The target was a DUF11 domain-containing protein from *Clostridioides difficile*, of which the sequence used may represent a single domain. The binder was a 117-residue nanobody (VHH).

Target sequence: VSQTAIGTIINTATVSSTTPDPNPDNNTSTSEIDISSSADISVVKRSNQIVVVPGDVLDYTIEVRNAGPSTAQNVTLTDNIPASILSPEYSIDNGVTFQPWNGSLSIGTLDAGEIRNIIIRGIVSQTAIGTIINTATVSSTTPDPNPDNNTSTSEIDISSSADISVIKLA

Starting nanobody: QVQLQESGGGLVQAGGSLRLSCAASGSTSLITKMGWYRQAPGKQRELVAVIDDEQLYIADSVKGRFTISRDNAKNTVYLQMDSLRPEDTAVYYCNARISRRTYKAYWGQGTQVTVSS

This is the structural model for those sequences.
């Protein structure tokens, strides 16, 4: 067992010592904090655009998921949109409405098994060259023993051609 | 770490064909995208073609003449270059990307393609 499963071991050893205790307050407050939650928050960021040209609208689809077993509290999505993407906006209703993106979104509470989808879009700058690299990160105040899956990066090449055609593979 | 080995370059007459290969070794299961770039003397490196699990792209300047393909079993990407022109003369570089959690790009050493008139 991991020592980061903090309250489990201490609770067993300390609270169950069975010494008659004239001070009952010690037992209650310590145990409640340690046992209640562990979540597994993950993020996957995708774009269907392997290449864009300056002036294109660029869409990212971001899926935030809690594998549980506990509900995740205070879930926050952070994405520092590259400067080469102008006027970033986001949607939480599958693209029906959009609001300006300012770097983070409070998702709130995410139950075990729940998925939240966010779209971020913007306009590729006329001066953009090379590759657009954009990383999304999720966090929660609920403990998460698997932090490696809370970051997702998209990478999209910029073409100088006016016409882009891509071939979808089977 | 990923290492890339290009092969297949050389001297060819205009109108001819070459096939470039790029074999990846090391942590190849993490690769999310592979591609070809080229750099002609005095010019900046430019994108020629890229391929990932779902899509591929060929630059307009070579569309209809170049084809990119991938053999996943051998972790090898190919650039078939047909109807070569003198302006295709360049050093061709293979590139591989890891980008699921963090971004890392790996480059080959380059292979010279020279197209004579």
């Amino acid at each position: 067992v991991s020592q980061t499963a903090i309250g489990t071991i201490i609770n067993t050893a300390t609270v169950s010592s069975t010494t008659p205790d004239p001070n009952p307050d010690n037992n209650t407050s310590t145990s409640e904090i340690d046992i209640s939650s562990s979540a597994d928050i993950s993020v996957v960021k995708r774009s269907n655009q392997i290449v864009v040209v300056p002036g294109d609208v660029l869409d990212y689809t971001i899926e935030v998921r809690n594998a549980g077993p506990s509900t995740a509290q205070n879930v926050t999505l952070t994405d520092n949109i590259p400067a080469s993407i102008l006027s970033p906006e986001y949607s939480i209703d599958n693209g029906v409405t959009f609001q300006p993106w300012n770097g983070s979104l409070s998702i709130g509470t995410l139950d075990a098994g729940e998925i939240r989808n966010i779209i971020i879009r913007g306009i590729v700058s006329q001066t953009a060259i090379g590759t657009i690299i954009n990383t999304a990160t999720v966090s929660s105040t609920t403990p998460d023993p698997n932090p490696d899956n809370n970051t997702s990066t998209s990478e999209i090449d910029i073409s100088s051609s006016a016409d882009i055609s891509v071939i979808k593979l089977a | 770490q990923v290492q890339l080995q290009e092969s297949g370059g050389g001297l060819v007459q205009a109108g001819g064909s070459l096939r470039l290969s790029c074999a990846a070794s090391g942590s190849t299961s993490l690769i999310t995208k592979m591609g070809w770039y080229r750099q002609a003397p005095g010019k900046q490196r430019e994108l020629v073609a890229v391929i990932d699990d779902e899509q591929l792209y060929i630059a307009d300047s070579v569309k209809g003449r170049f084809t990119i393909s991938r053999d996943n079993a051998k972790n090898t990407v190919y650039l078939q270059m047909d109807s070569l022109r003198p302006e295709d003369t360049a050093v061709y570089y293979c590139n591989a990307r890891i980008s699921r959690r963090t971004y890392k790009a790996y480059w080959g050493q380059g292979t010279q393609v020279t197209v004579s008139s």

The site on the target combined a strand running from Thr151 to Asp157 with loops bearing the hydrophobic Ile50, Val51, Ile164, Val166, Ile167 and Leu169. Residues are numbered sequentially along each chain, not by an antibody scheme. Every structure, and every gain, loss or neutral effect described here, was a computational estimate rather than a measurement. Each design was built on, and compared with, the best so far, termed the incumbent.

## Design 1: Y57D

For Y57D, in CDR2, the predicted verdict on binding was strongly unfavorable. Tyr57 had rested against the target's Val51, Ile164 and Val166 and hydrogen-bonded to Ser159. With aspartate, no reliable complex emerged, probably because a short, charged side chain could not cover this hydrophobic patch.

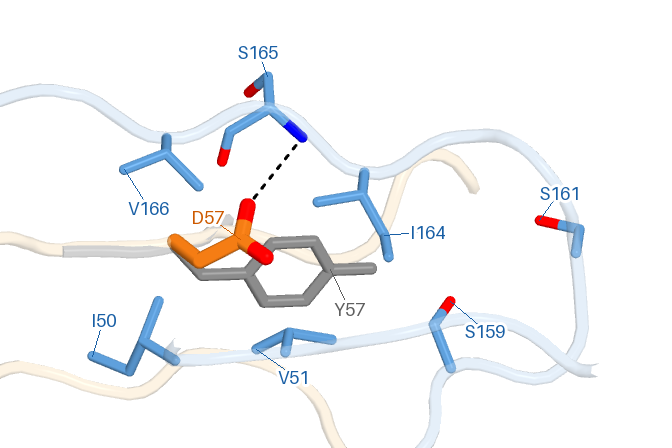
Y57D, with the old side chain in gray, the new in orange and target residues, including Val51, Ile164 and Val166, in blue. These views use one predicted model apiece and draw its polar contacts as dashes; only those that persist from model to model count as bonds in the text.

## Design 2: S99D

Given S99D, in CDR3, the binder was expected to bind less well. Ser99 had only grazed the target's Thr153, Ser154 and Glu155, and Asp99 made no stable contact. Although hydrogen bonds formed elsewhere, the binder's Lys33 lost its salt bridge to Glu155 and its Arg101 lost a bond to Thr153. The added charge may have unsettled this acidic region.

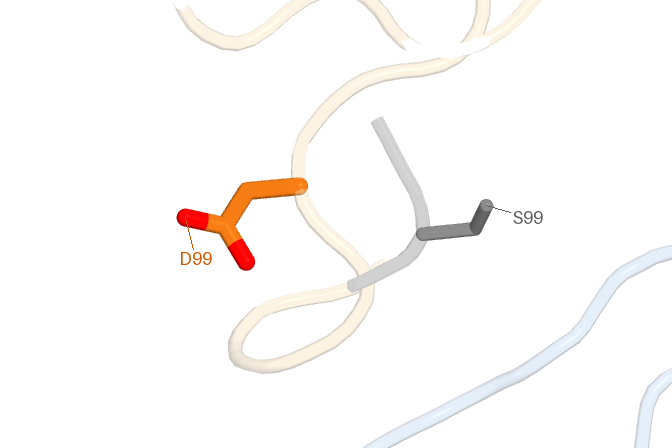
S99D, with the old binder superposed on the new pose and no target residue near enough to draw.

## Design 3: D52W

D52W, in CDR2, was classed by prediction as sharply affinity-reducing. Asp52 had lain against the target's Ile50. Tryptophan might in principle suit such a neighbor, but the binder could no longer be placed with confidence, suggesting too little room for the ring.

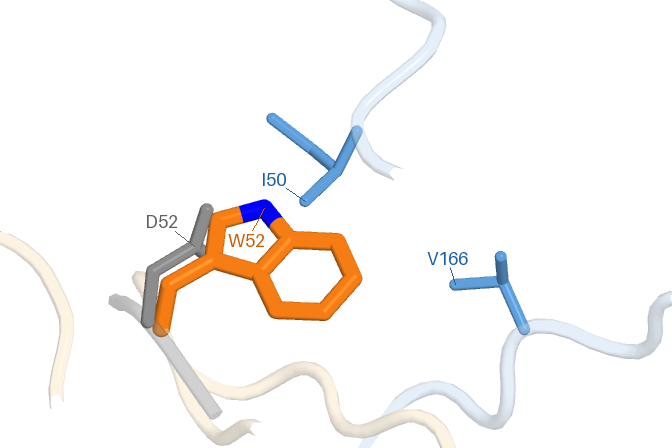
D52W beside the target's Ile50 and Val166.

## Design 4: R100L

With R100L, in CDR3, predicted affinity stayed about level. Arg100 had bonded to the target's Thr153 backbone to backbone, and leucine did the same, so the positive charge appeared dispensable. Packing between the binder's Leu47 and the target's Asp157 lapsed, and the starting design remained the incumbent.

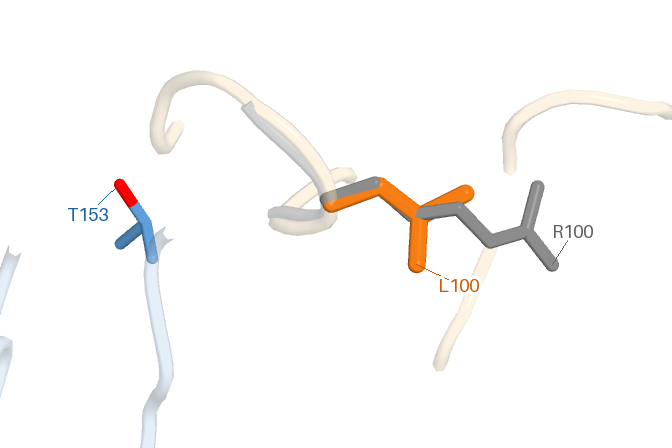
R100L next to the target's Thr153.

## Design 5: S99L

In short, the forecast for S99L was much worse binding. Where serine had brushed the target's Thr153 to Glu155, leucine left no dependable pose. A bulkier, nonpolar side chain was probably ill suited to this polar stretch.

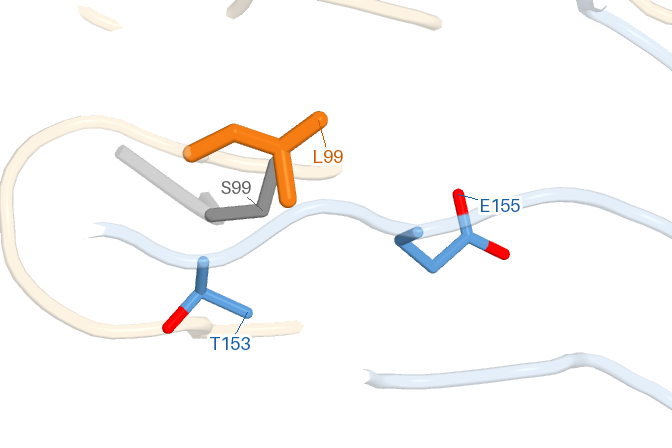
S99L near the target's Thr153 and Glu155.

## Design 6: R101H

Within CDR3, R101H increased the binder's predicted affinity. Arg101 had formed a salt bridge with the target's Asp148. Histidine gave this up but lay against Asp148 and Asn149 and hydrogen-bonded to the backbones of Asp148 and Thr151, while its own backbone kept the bond to Thr153 and added one to Thr151. A compact polar ring seemed to fit better than a long cation, and this design became the incumbent.

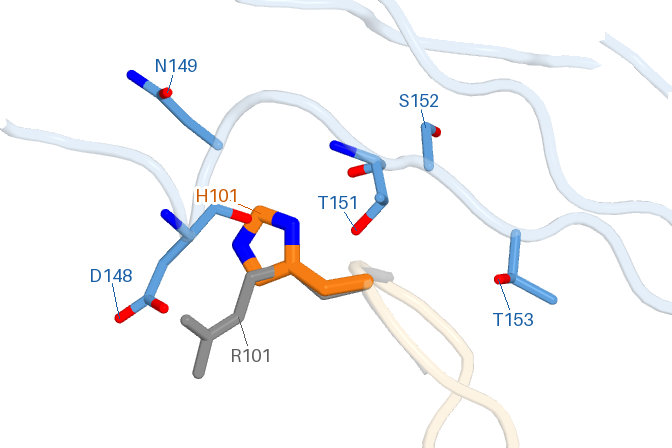
R101H among the target's Asp148, Asn149, Thr151 and Thr153.

## Design 7: E54Y

The computed verdict on E54Y, in CDR2, was heavily unfavorable. Tyrosine preserved the main-chain bond from Glu54 to the target's Leu169 and added packing and a hydrogen bond with Arg46. However, the pose shifted: the binder's Lys33 traded its bond to Ile50 for one to Glu155, and His101 lost bonds to Thr151 and Thr153. The local gain apparently came at the expense of the wider fit.

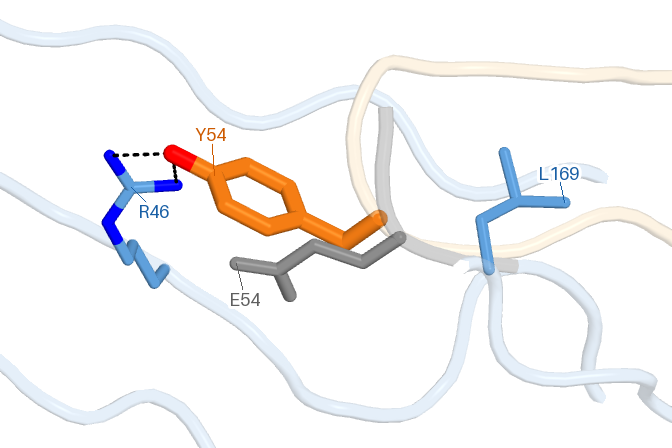
E54Y with the target's Arg46 and Leu169.

## Design 8: L56W

Carrying L56W, in CDR2, the nanobody was predicted to bind more weakly. Leu56 had contacted the target's Ile167 and Leu169 and paired with the Ile167 backbone. Tryptophan retained only the packing on Ile167, perhaps because its bulk held the main chains apart.

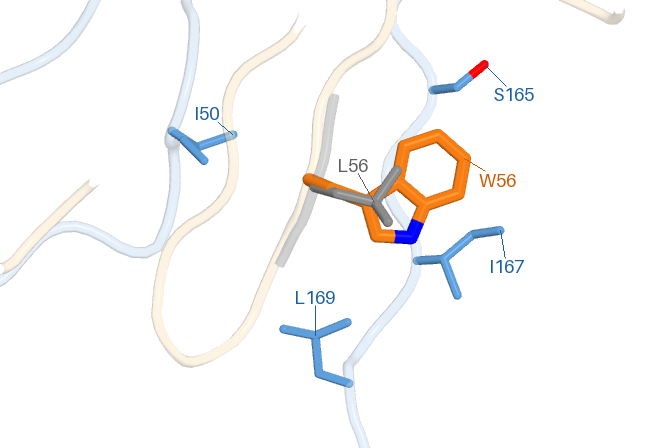
L56W alongside the target's Ile167 and Leu169.

## Design 9: R97L

R97L, in CDR3, was scored in the modelling as severely affinity-reducing. Arg97 had formed salt bridges with the target's Glu155 and Asp157. Leucine could offer these carboxylates no countercharge, which plausibly explained why no credible complex was found.

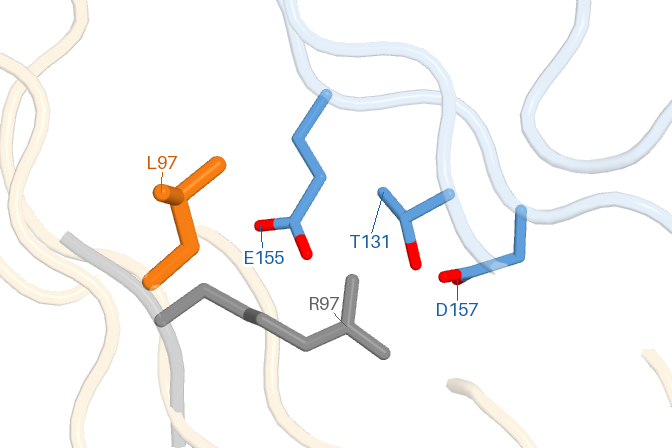
R97L near the target's Thr131, Glu155 and Asp157.

## Design 10: H101L

Under H101L, expected affinity fell steeply. Of the contacts His101 had made along the target's Asp148 to Thr153, leucine kept only the bond from its backbone to Thr153, and the binder's Lys33 also released the Ile50 backbone. Unlike arginine and histidine, leucine has no side-chain hydrogen-bond donor, which this site appeared to need.

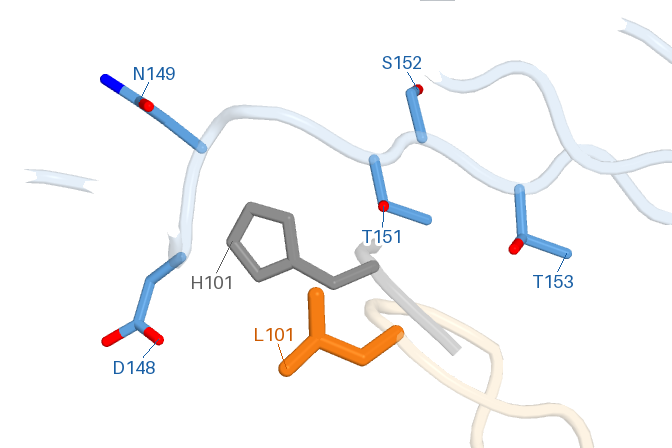
H101L facing the target's Asp148, Asn149, Thr151 and Thr153.

## Design 11: K33Y

K33Y, in CDR1, could be summed up as far worse for predicted binding. In the starting complex, Lys33 had reached the target's Ile50 backbone and paired with Glu155 and Asp157. Tyrosine gave no trustworthy pose, presumably because a rigid, neutral ring could not replace a flexible cation beside these acids.

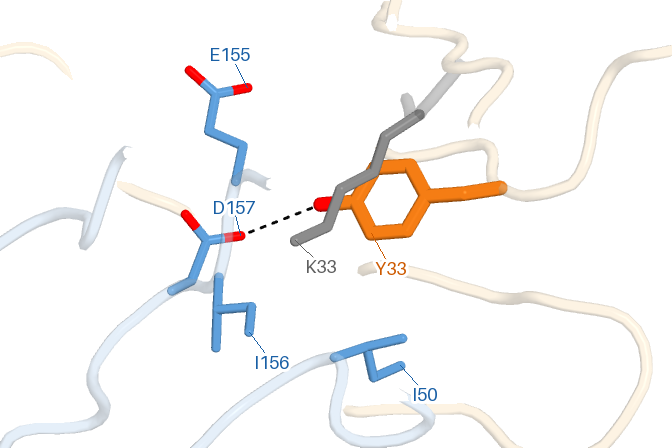
K33Y with the target's Ile50, Glu155 and Asp157.

## Design 12: R100G

The R100G mutation raised the computed affinity. Glycine maintained the main-chain bond to the target's Thr153, and the binder's Tyr103 now packed on that residue, although His101 lost its bonds to Asp148 and Thr153. The contacts alone did not explain the gain; glycine's conformational freedom may have let the loop settle. R100G/R101H became the incumbent.

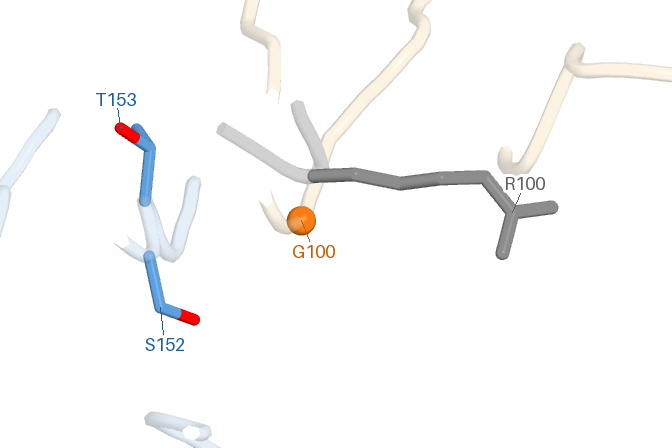
R100G beside the target's Ser152 and Thr153.

## Design 13: G100Y

For G100Y, the modelled verdict was decidedly unfavorable. Like glycine, tyrosine bonded to the target's Thr153 only through the backbone, and the binder's Leu47 lost contact with Val51. So small a change in contacts left the size of the penalty unexplained.

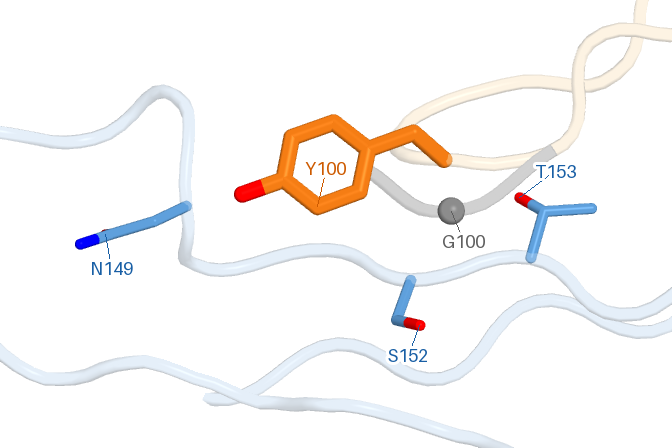
G100Y near the target's Asn149, Ser152 and Thr153.

## Design 14: Y57D

When the R100G/R101H incumbent received Y57D, it was expected to bind far less well. A complex was obtained this time, but Asp57 touched only the target's Val51, forfeiting tyrosine's packing on Ser159, Ile164 and Val166 and its hydrogen bond to Ser159. This supported the inference that the patch needed a large, mostly nonpolar cover.

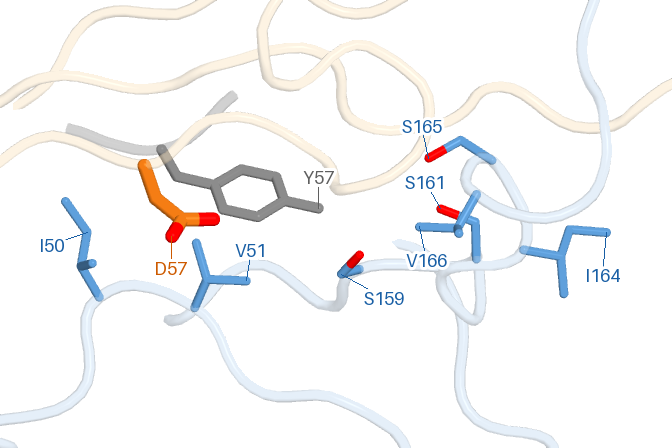
Y57D opposite the target's Val51, Ser159, Ile164 and Val166.

## Design 15: G100I

G100I was predicted to be affinity-reducing. Isoleucine kept glycine's bond to the target's Thr153 and added one from its backbone to Ser152, while the binder's Gln55 and Asp60 gained contacts with Val166 and Ser161. These additions did not account for the decline, but every side chain tried here may have restricted the loop relative to glycine.

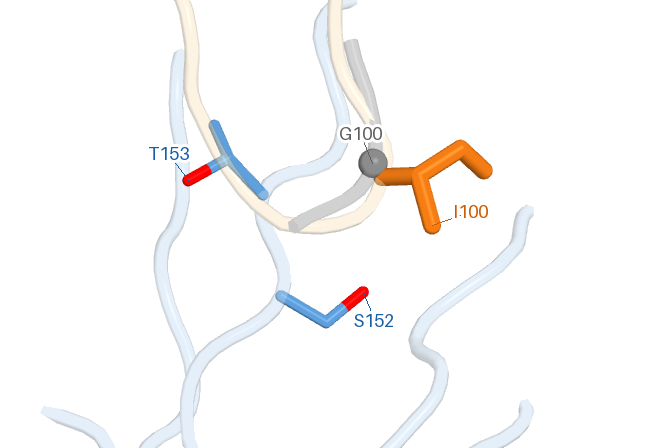
G100I next to the target's Ser152 and Thr153.

## Design 16: D52W

With D52W on the R100G/R101H incumbent, predicted affinity dropped sharply. Tryptophan packed on the target's Ile50, as aspartate had, but the binder's Val50 and Gln55 lost that residue, and Gln55 also lost its bond to the Asn48 backbone. The ring seemed to crowd out its neighbors.

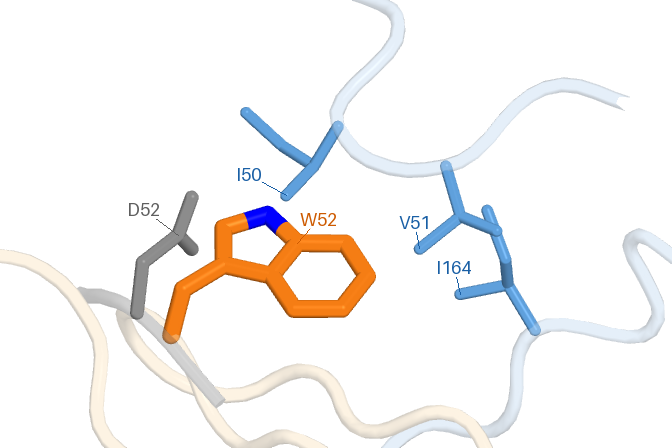
D52W near the target's Ile50, Val51 and Ile164.

## Design 17: D52S

In a word, the prediction for D52S was neutral. Serine only skimmed the target's Ile50 and Leu169, and the binder's Lys33 and Val50 stopped packing on Ile50. Small size thus seemed to matter more than charge at position 52. The incumbent was unchanged.

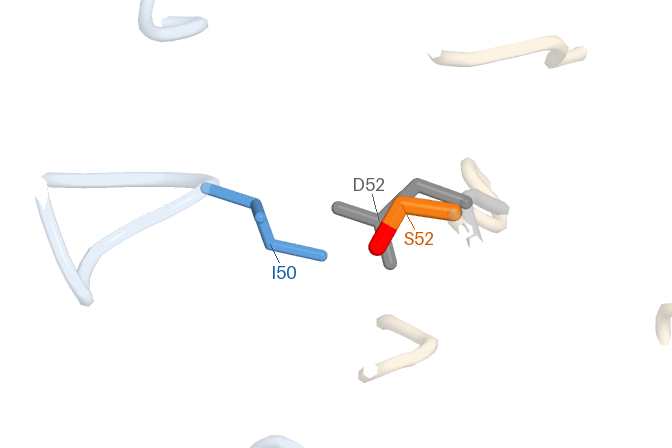
D52S beside the target's Ile50.

## Design 18: S99D

In the R100G/R101H background, S99D increased predicted affinity. Serine had scarcely reached the target's Thr153, whereas Asp99 packed on Ser154 and hydrogen-bonded to the Glu155 backbone, despite the like charge nearby. The binder's Tyr103 gained a bond to Glu155, and Lys33 moved to that residue's backbone, relinquishing the salt bridge with it and the bond to Ile50. The altered loop may have positioned aspartate as the original loop in design 2 could not. The mutation was retained.

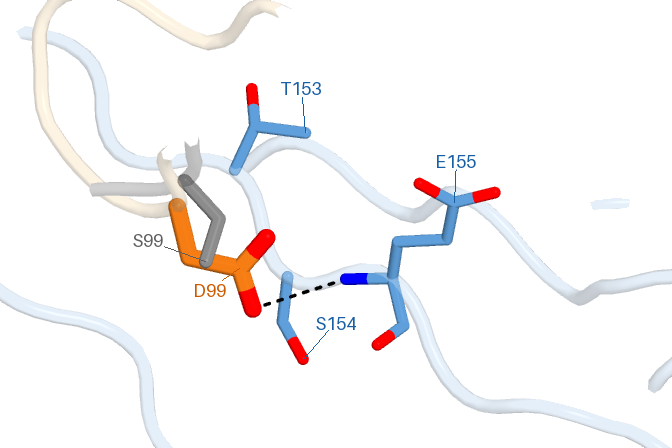
S99D against the target's Thr153, Ser154 and Glu155.

## Requirements of the interface

The best design overall was S99D/R100G/R101H, which had a confidently modelled interface and was predicted to bind far better than the starting nanobody.

Final sequence: QVQLQESGGGLVQAGGSLRLSCAASGSTSLITKMGWYRQAPGKQRELVAVIDDEQLYIADSVKGRFTISRDNAKNTVYLQMDSLRPEDTAVYYCNARIDGHTYKAYWGQGTQVTVSS

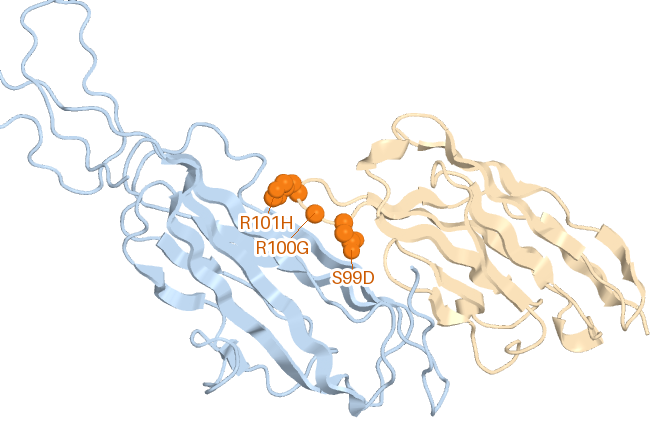
The final complex, with the target in pale blue, the binder in pale orange and the mutated side chains as orange spheres.

On the hydrophobic side of the site, the predictions favored the binder's Tyr57 over the target's Val51, Ile164 and Val166, and Leu56 against Ile167 and Leu169, with main-chain pairing through binder positions 54 and 56. Position 52 suited a small residue, either aspartate or serine. Around the target's Glu155 and Asp157, they favored keeping the binder's Arg97 and Lys33 over the neutral replacements tried.

Along the target's Asn149 to Glu155, the predictions favored a CDR3 with glycine at 100 and a compact hydrogen-bonding histidine at 101; aspartate at 99 helped only once those were in place. They argued against added aromatic bulk at binder positions 33, 52, 54, 56 and 100, leucine at 97, 99 or 101, and aspartate at 57. New local contacts were no guarantee of better predicted binding, particularly when they disturbed the rest of the interface.